Substitutions in an antibody Fv modelled against an archaeal ArsR family regulator

The target is an ArsR family transcriptional regulator from unclassified Candidatus Bathyarchaeota, and the sequence used may represent a single domain. Its site consists mainly of helical residues near the N terminus and an adjoining loop, with a mixture of hydrophobic and charged side chains. All structures and binding effects described here come from prediction, not from laboratory measurement.

Target sequence: MELDFVDRAILDNMQGSVGVSELADRTGFARTTVLMHLHRLERLGIVVHKKVFTGRRGRPRLLYKLKRPHPSITATANPILIEFKKLRHLCRFEKGRWCKKIKKKCTPKNCPFPIR

Starting Fv: VH: DVQLQESGPSLVKPSQTLSLTCSVTGDSIIYKSWSWIRKFPGNRLEYMGYVNALGGTAYNPSLKSRISITRDTSKNQYYLDLNSVTTEDTATYYCANGAYGYWGQGTLVTVSA VL: DIVLTQSPATLSVTPGNSVSLSCRASQSVDDRLHWYQQKSHESPRLLIKYTDELESGIPSRFSGSGSGTDFTLSINSVETEDFGMYFCQQSNSNPWTFGGGTKLEIK

In silico complex, binder last:
């Protein structure tokens, strides 16, 4: 199953553990849109959440993070040799076949990560 | 490292349109929201509006009839157009990431005859 | 619009002492209150997000607290690099608004 544009936007903004409000603020999407996609990503095994108590009165905060590399990527590659086209689908630097990290086309030849 | 750089004219005449560009390097604009904020003489800050990851916009109601925020993802730039300016629009204009985050260096725009 | 009232307007402090800056909202902003520092000739820098979350790279002597309408930025053991303007900002209601600022200066 391929990730849609909203999924990619959410994952691009996911550094460590992050709340729904922060993802909504970063992407500019409604909280309900972000939450729906987070629930789907969680059912796909891409993200997980935890409750965090911040010491403030009221409700605990739900924080989401990447569970691990996408299952198909993990199943097809060791940590060094991830298949390029699967990495590209999850890559936060890829934009329309362009790599923001190196300022070149997103191709196996140009990729700065250890791939095969 | 993400960097935002404002560019555009430093002097605009009343009744004209103020047009600014924010150039973003170190990150793609496509997956995030991007905003314009201005600082008036006397240190008052005003949030003007933003464009979201799908190109949708939200504006400060006080500016809604005059403001337009657009983007060009192929150039990794987004833009401010503020119509029918007056001397009260004299301010330092900042581009910024999202509702809160990091800002550009700012550009002073003076509206004067 | 939600008005954020910052106090004091100016705070003079000797380096090494601790200070607290107040931000009061005209109505609840939940926890969607953020703090910025702006030094002379520099862009604002995010210090604290969502009331009490320290931004990456910000020294641990900065901390935030509060909820609803009353918020505080605390600086434990002020350093000379901390002098400048401090702004609070809410992202709970459109339009998002800023406080008038507190100037932190050496004395």
């Amino acid at each position: 199953m391929e990730l849609d544009f909203v999924d990619r936007a959410i994952l691009d903004n996911m550094q460590g553990s992050v709340g729904v409000s922060e993802l909504a603020d970063r992407t500019g999407f409604a909280r309900t849109t972000v939450l729906m996609h987070l629930h789907r990503l969680e059912r796909l095994g891409i993200v997980v959440h935890k409750k965090v108590f911040t010491g403030r009165r009221g409700r605990p905060r739900l924080l989401y993070k990447l569970k691990r590399p996408h299952p198909s990527i993990t199943a097809t590659a060791n940590p060094i040799l991830i298949e390029f086209k699967k990495l590209r689908h999850l890559c936060r630097f890829e934009k329309g076949r362009w790599c923001k990290k190196i300022k070149k086309k997103c191709t196996p030849k140009n990729c700065p990560f250890p791939i095969r | 490292d993400v960097q935002l750089q404002e560019s555009g004219p430093s002097l605009v005449k009343p009744s004209q349109t103020l047009s600014l560009t924010c150039s973003v390097t170190g990150d793609s604009i496509i997956y995030k929201s991007w905003s314009w904020i201005r600082k008036f003489p006397g240190n008052r800050l005003e949030y003007m509006g933003y464009v979201n990851a799908l190109g949708g916009t939200a504006y400060n109601p006080s500016l809604k009839s005059r403001i337009s925020i657009t983007r060009d993802t192929s150039k990794n730039q987004y833009y401010l157009d503020l119509n029918s300016v007056t001397t009260e629009d004299t301010a330092t204009y900042y581009c910024a990431n999202g509702a809160y985050g990091y800002w550009g260096q700012g550009t002073l725009v003076t509206v004067s005859a | 619009d939600i008005v954020l009232t910052q106090s004091p307007a100016t705070l003079s402090v000797t380096p090494g002492n601790s200070v607290s800056l107040s931000c009061r909202a005209s109505q609840s902003v939940d926890d969607r209150l953020h703090w910025y520092q702006q030094k002379s000739h520099e862009s604002p820098r995010l210090l604290i997000k969502y009331t009490d979350e320290l931004e990456s790279g910000i020294p641990s002597r900065f901390s935030g607290s509060g909820s609803g309408t009353d918020f505080t930025l605390s600086i434990n053991s002020v350093e000379t690099e901390d002098f400048g303007m401090y702004f609070c900002q809410q992202s709970n209601s459109n339009p998002w608004t800023f406080g008038g600022g507190t100037k932190l200066e050496i004395k």

Residues are numbered sequentially along each chain, not by an antibody numbering scheme. Binder residues are marked heavy or light. Each candidate is compared with the parent sequence, meaning the best design up to that point.

In the starting model, heavy CDR-H1 lies against target Phe5, Arg8, Ala9, Asp12 and Asn13. It also joins CDR-H2 in hydrogen bonding to the target backbone from Asp25 to Gly28. The light chain meets a more polar surface that includes target Ser21, Glu22, Asp25, Arg56 and Arg61.

If heavy G56D is made, the binder is predicted to bind the target better. Neither glycine nor aspartate at this CDR-H2 position touches the target consistently, so contacts do not explain the gain. Replacing a flexible glycine may steady the loop. The substitution enters the parent sequence.

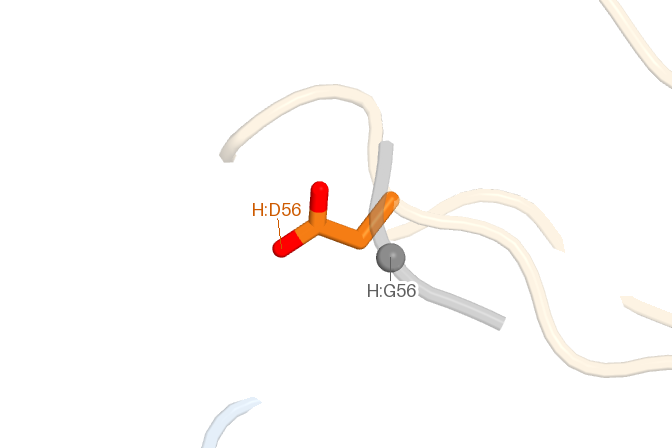
Heavy G56D, with no target residue near enough to draw; close-ups show the old side chain in gray, the new one in orange and target residues in blue. Here and below, any dashes link polar atoms that lie close in one sampled model; only those that persist from model to model count as bonds in the text.

For heavy L54K + A99E, the predicted direction of binding is steeply downward. In the parent, heavy Leu54 in CDR-H2 rests against target Phe5 and Phe29, and heavy Ala99 in CDR-H3 against target Asp25. The candidate has no reliable placement on the target. Lysine would bring a charge to an aromatic patch, and glutamate would face another acid, so either could be responsible. The parent is retained.

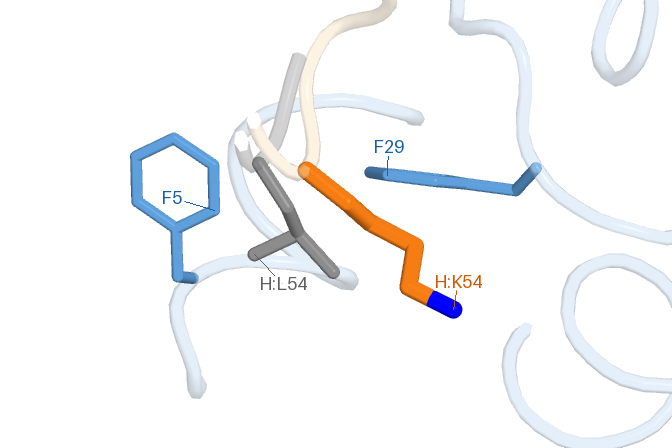
Heavy L54K superposed on the parent complex, with target Phe5 and Phe29.

The predicted affinity of the heavy S33A + A58N candidate increases. Heavy Ser33 in CDR-H1 touches target Thr27 and forms a main-chain hydrogen bond with target Arg26. Alanine keeps that bond, which needs no hydroxyl. Heavy position 58 in CDR-H2 makes no steady contact with either side chain. Elsewhere, heavy Ile30, Tyr31 and Ser74 gain contacts with target Leu81, Pro79 and Arg116, respectively. The benefit cannot be assigned to one substitution, and both are carried forward.

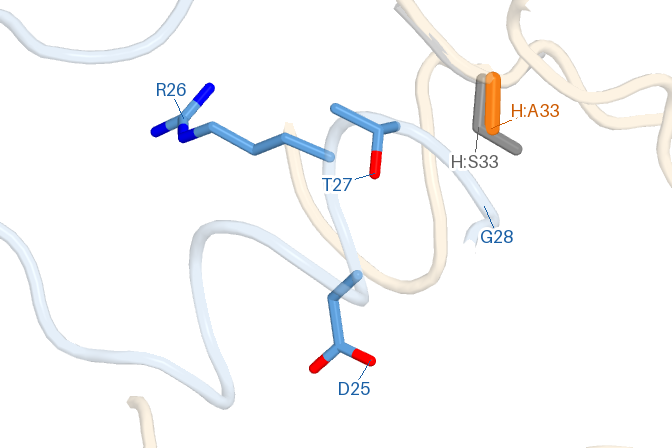
Heavy S33A, with the parent superposed on the new complex beside target Asp25, Arg26, Thr27 and Gly28.

With heavy Y31E, interaction with the target is expected to be strongly disfavoured. Heavy Tyr31 in CDR-H1 lies across target Phe5, Arg8, Ala9, Asp12 and Pro79, with a backbone hydrogen bond involving target Asn13. With glutamate, the model finds no dependable binding arrangement. The likely cause is loss of the broad aromatic surface, perhaps compounded by a negative charge near target Asp12. The substitution is dropped.

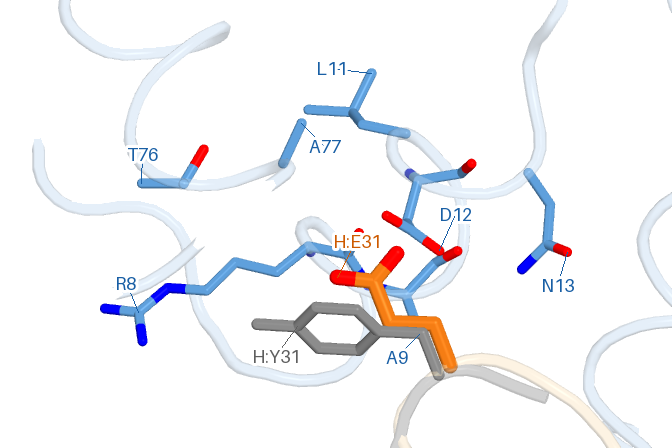
Heavy Y31E superposed on the parent complex, with target residues including Arg8, Ala9, Asp12 and Asn13.

The computed binding call for heavy D56G is a loss. This reversion again involves no steady contact at the position itself, but heavy Ile30, heavy Ser74 and light Glu53 lose their packing against target Leu81, Arg116 and Arg61, respectively. Agreement with the forward substitution supports an indirect effect, possibly through loop flexibility. Heavy Asp56 stays.

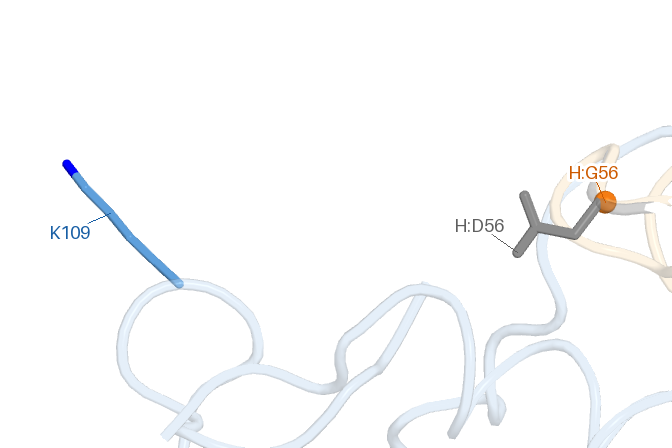
Heavy D56G, shown with target Lys109.

Under heavy G55Q, predicted binding is worse. Neither side chain at this CDR-H2 position holds a contact, yet the Fv shifts on the target, and the heavy-chain contacts with target Pro79, Leu81 and Arg116 disappear. Glycine can adopt backbone angles that are costly for other residues, and this turn may depend on them. The parent is unchanged.

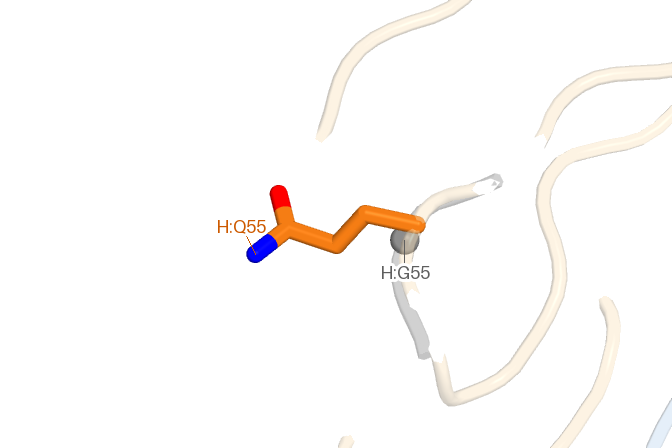
Heavy G55Q, with the parent superposed on the new complex and no target residue near enough to draw.

If heavy A53I is made, the binder is expected to bind far worse. Heavy Ala53 in CDR-H2 sits against target Phe29 and shares a main-chain hydrogen bond with target Thr27. The isoleucine candidate cannot be placed with any certainty. Although isoleucine is hydrophobic, its bulk probably prevents the two backbones from approaching closely. Alanine is kept.

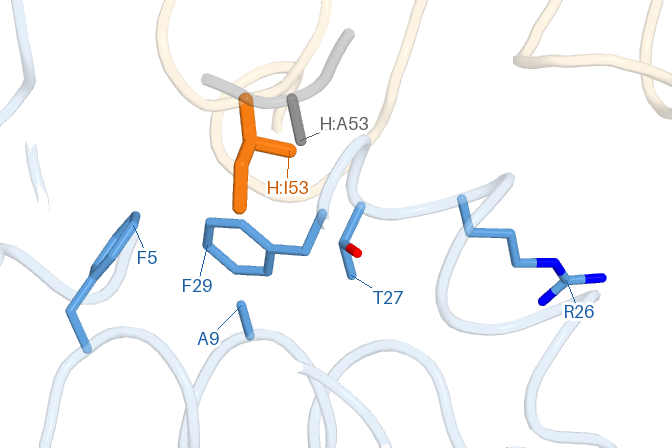
Heavy A53I among target Phe5, Ala9, Arg26, Thr27 and Phe29.

For heavy G55L + light D52E, modelled binding moves downward. Heavy Leu55 reaches target Lys101 and Phe113, which glycine does not. In CDR-L2, however, light Asp52 forms a salt bridge with target Arg56, whereas the longer glutamate only grazes target Thr54. The Fv shifts, and heavy-chain contacts with target Phe29, Leu81 and Arg116 are lost. The effects are not separable, but the shift recalls heavy G55Q and fits a preference for glycine. Neither substitution is adopted.

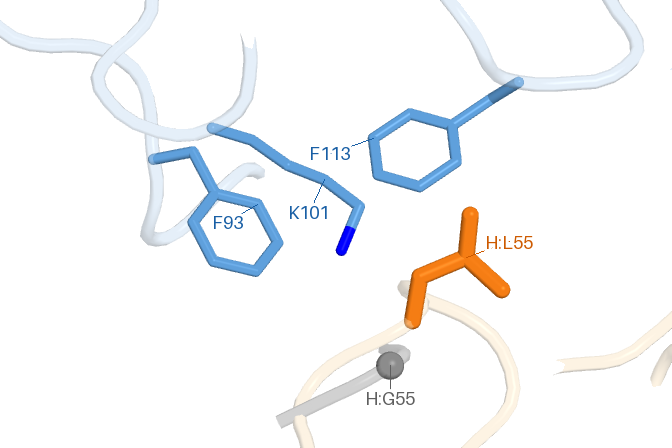
Heavy G55L with target Phe93, Lys101 and Phe113.

The computed affinity of the heavy A33T + G55Q candidate decreases sharply. No credible complex emerges, so the main-chain bond between heavy Ala33 and target Arg26 has no counterpart to compare. Heavy G55Q alone causes a smaller loss, which suggests that threonine adds damage in this background, perhaps because its branched side chain crowds the target backbone. The parent stands.

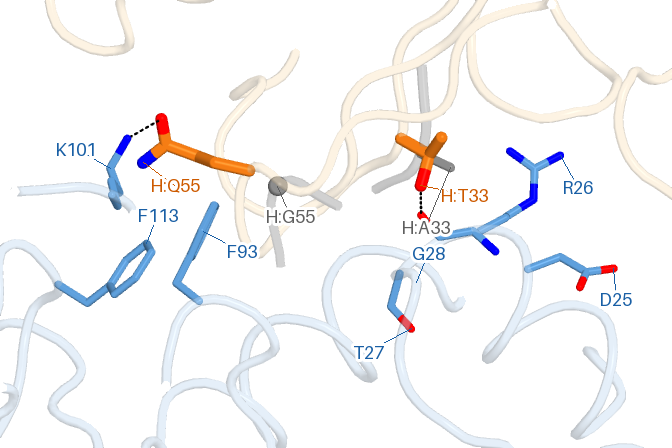
Heavy A33T + G55Q with target Asp25 to Gly28, Phe93, Lys101 and Phe113.

With heavy I30V + A33V, interaction is predicted to be heavily disfavoured. Heavy Ile30 in CDR-H1 contacts target Phe5 and Leu81, while heavy Ala33 bonds to the backbone of target Arg26. The candidate lacks a well-defined bound position. Valine shortens the first side chain and, like threonine, branches the second. Crowding at heavy position 33 would fit both results, although reduced hydrophobic contact may contribute. The pair is discarded.

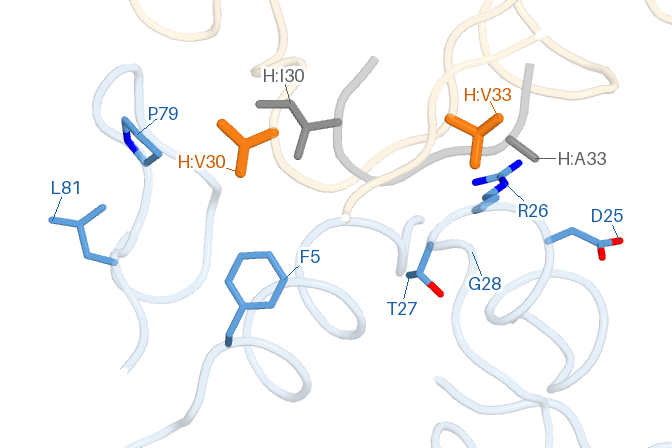
Heavy I30V + A33V with target Phe5, Asp25 to Gly28, Pro79 and Leu81.

The predicted binding call for heavy A53R is a large loss. The close fit of heavy Ala53 against target Thr27 and Phe29 gives way to an unresolved placement. Arginine and isoleucine differ greatly in polarity but fare alike, which points to size as the shared problem. The parent keeps alanine.

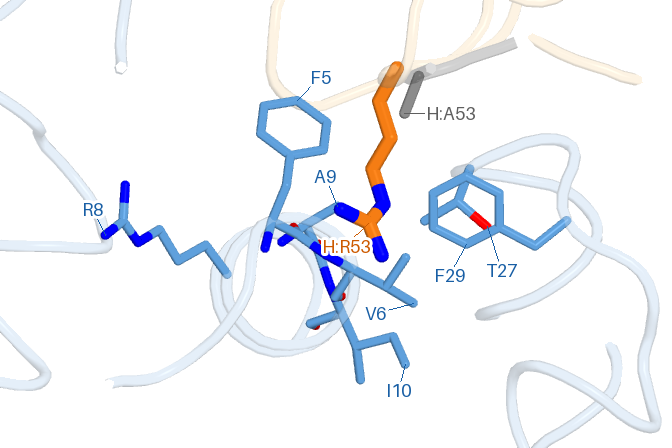
Heavy A53R superposed on the parent complex, with target residues including Phe5, Ala9, Thr27 and Phe29.

Under heavy N52D + light Y50N, modelled binding is worse. In CDR-H2, heavy Asp52 still touches target Gly28 and Phe29 but lacks the hydrogen bond that asparagine makes to the Gly28 backbone, plausibly because a carboxylate cannot donate one. In CDR-L2, light Tyr50 lies against target Ser21 and Glu22 and hydrogen bonds to their backbone and to Asp25, with further backbone bonds involving target Arg56 and Arg61. The shorter asparagine merely brushes target Ser21 and Arg61. Heavy Tyr31 gains target Pro114, but both it and heavy Ile30 leave target Phe5, and Ile30 also leaves target Leu81. Either substitution could explain the decline, and neither is kept.

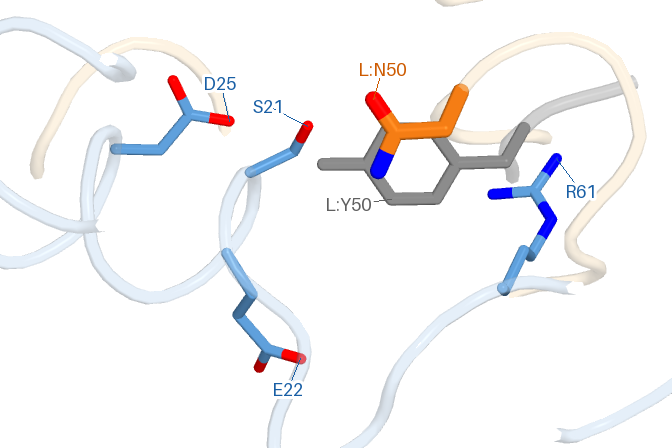
Light Y50N with target Ser21, Glu22, Asp25 and Arg61.

If heavy Y31A + light K49D is made, binding is predicted to be much weaker. The model gives no trustworthy complex. Alanine removes the ring that covers the target helix around Phe5 and Ala9, while the framework substitution replaces a salt bridge to target Glu22 with a like-charge pairing. The result is consistent with a need for heavy Tyr31 but does not isolate it. The parent is retained.

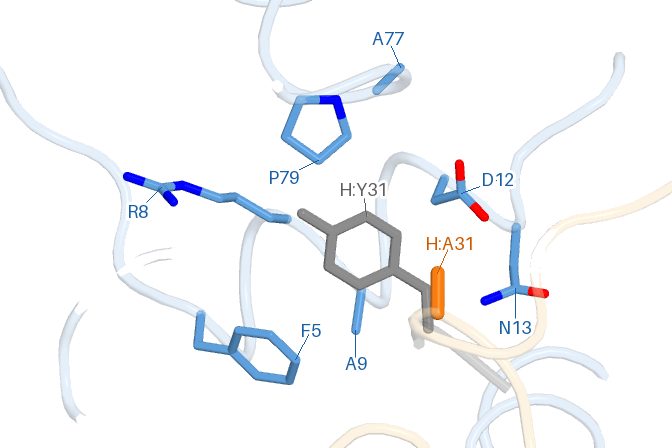
Heavy Y31A superposed on the parent complex, with target residues including Phe5, Arg8, Ala9, Asp12 and Asn13.

For heavy I30F + A53F, the computed direction of binding is sharply downward. The parent side chains meet target Phe5, Leu81 and Phe29, but two added rings leave the Fv without a settled position despite these hydrophobic neighbours. Overfilling at heavy position 53 would match the isoleucine and arginine results, so the separate effect of heavy Phe30 is unknown. Both are rejected.

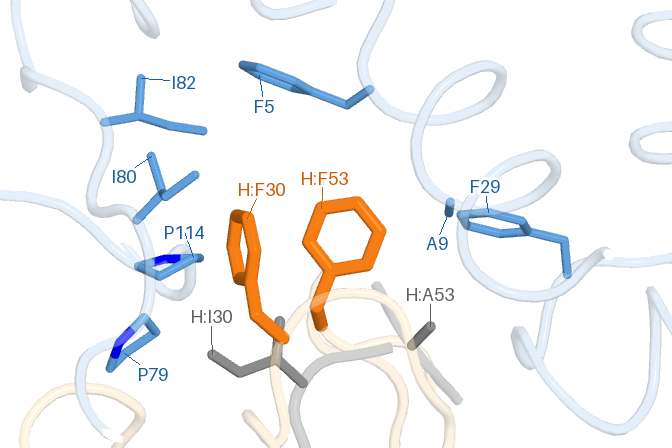
Heavy I30F + A53F with target residues including Phe5, Ala9, Phe29 and Pro79.

The predicted affinity of the light S91R + N92D candidate increases greatly. In CDR-L3, light Ser91 hydrogen bonds to target Asp25, whereas arginine lies against that residue and forms a salt bridge. Light Asn92 has no steady contact, but aspartate gains a salt bridge and a backbone hydrogen bond with target Arg31. Light Lys49 also settles against target Glu22, while heavy Ile30, Tyr31 and Ala99 release target Leu81, Pro79 and Asp25, respectively. Matching neighbouring opposite charges probably outweighs those losses, though the individual shares are unknown. Both substitutions enter the parent sequence.

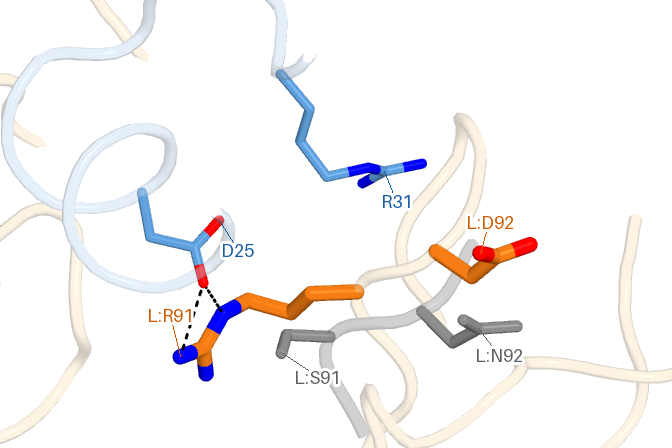
Light S91R + N92D with target Asp25 and Arg31.

With heavy D56N + light W96F, interaction is expected to be essentially unaffected. Heavy Asp56 only skims target Lys86, as light Trp96 in CDR-L3 does target Asp25, and neither replacement holds a contact. Unless the effects cancel, the negative charge at heavy position 56 appears dispensable, and avoiding glycine may matter more. The parent is unchanged.

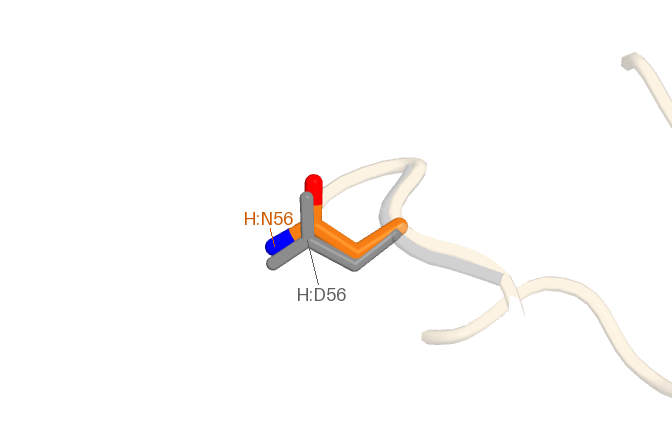
Heavy D56N, with the parent superposed on the new complex and no target residue near enough to draw.

The best design overall carries heavy S33A + G56D + A58N and light S91R + N92D. It is predicted to bind far better than the starting Fv, with a well-defined modelled interface.

Final Fv: VH: DVQLQESGPSLVKPSQTLSLTCSVTGDSIIYKAWSWIRKFPGNRLEYMGYVNALGDTNYNPSLKSRISITRDTSKNQYYLDLNSVTTEDTATYYCANGAYGYWGQGTLVTVSA VL: DIVLTQSPATLSVTPGNSVSLSCRASQSVDDRLHWYQQKSHESPRLLIKYTDELESGIPSRFSGSGSGTDFTLSINSVETEDFGMYFCQQRDSNPWTFGGGTKLEIK

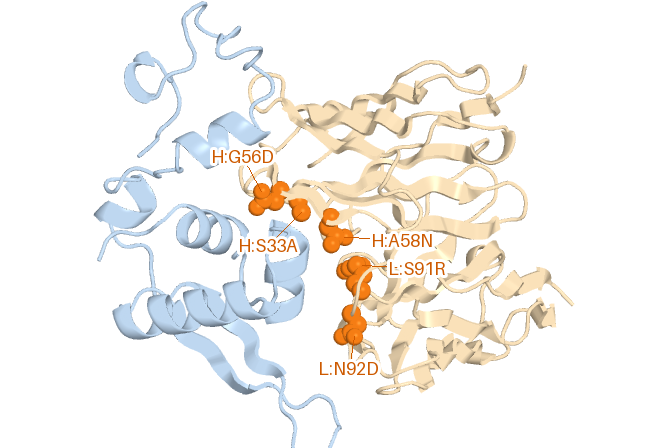
The final complex, with the target in pale blue, the binder in pale orange and side chains that differ from the start as orange spheres.

The predictions favour a heavy chain that covers the target's hydrophobic patch while staying close to its backbone. Heavy Tyr31 supplies a broad ring over target Phe5, Arg8 and Ala9. Heavy Ile30 and Leu54 add aliphatic contact around target Phe5 and Phe29, and heavy Lys32 pairs with target Asp12, although none of these three is varied alone. Small side chains suit heavy positions 33 and 53, alongside a hydrogen-bond donor at heavy position 52. Glycine is preferred at heavy position 55, but aspartate or apparently asparagine at 56.

On the light chain, the predictions favour complementary charges: light Arg91 opposite target Asp25, light Asp92 opposite target Arg31, light Lys49 opposite target Glu22, and light-chain acids near target Arg61, with light Tyr50 spanning the polar surface. They argue against bulk at heavy position 53 and loss of the heavy Tyr31 ring and, less directly, against branching at heavy position 33, charge on the aromatic patch, and acids facing target Glu22 or Asp25.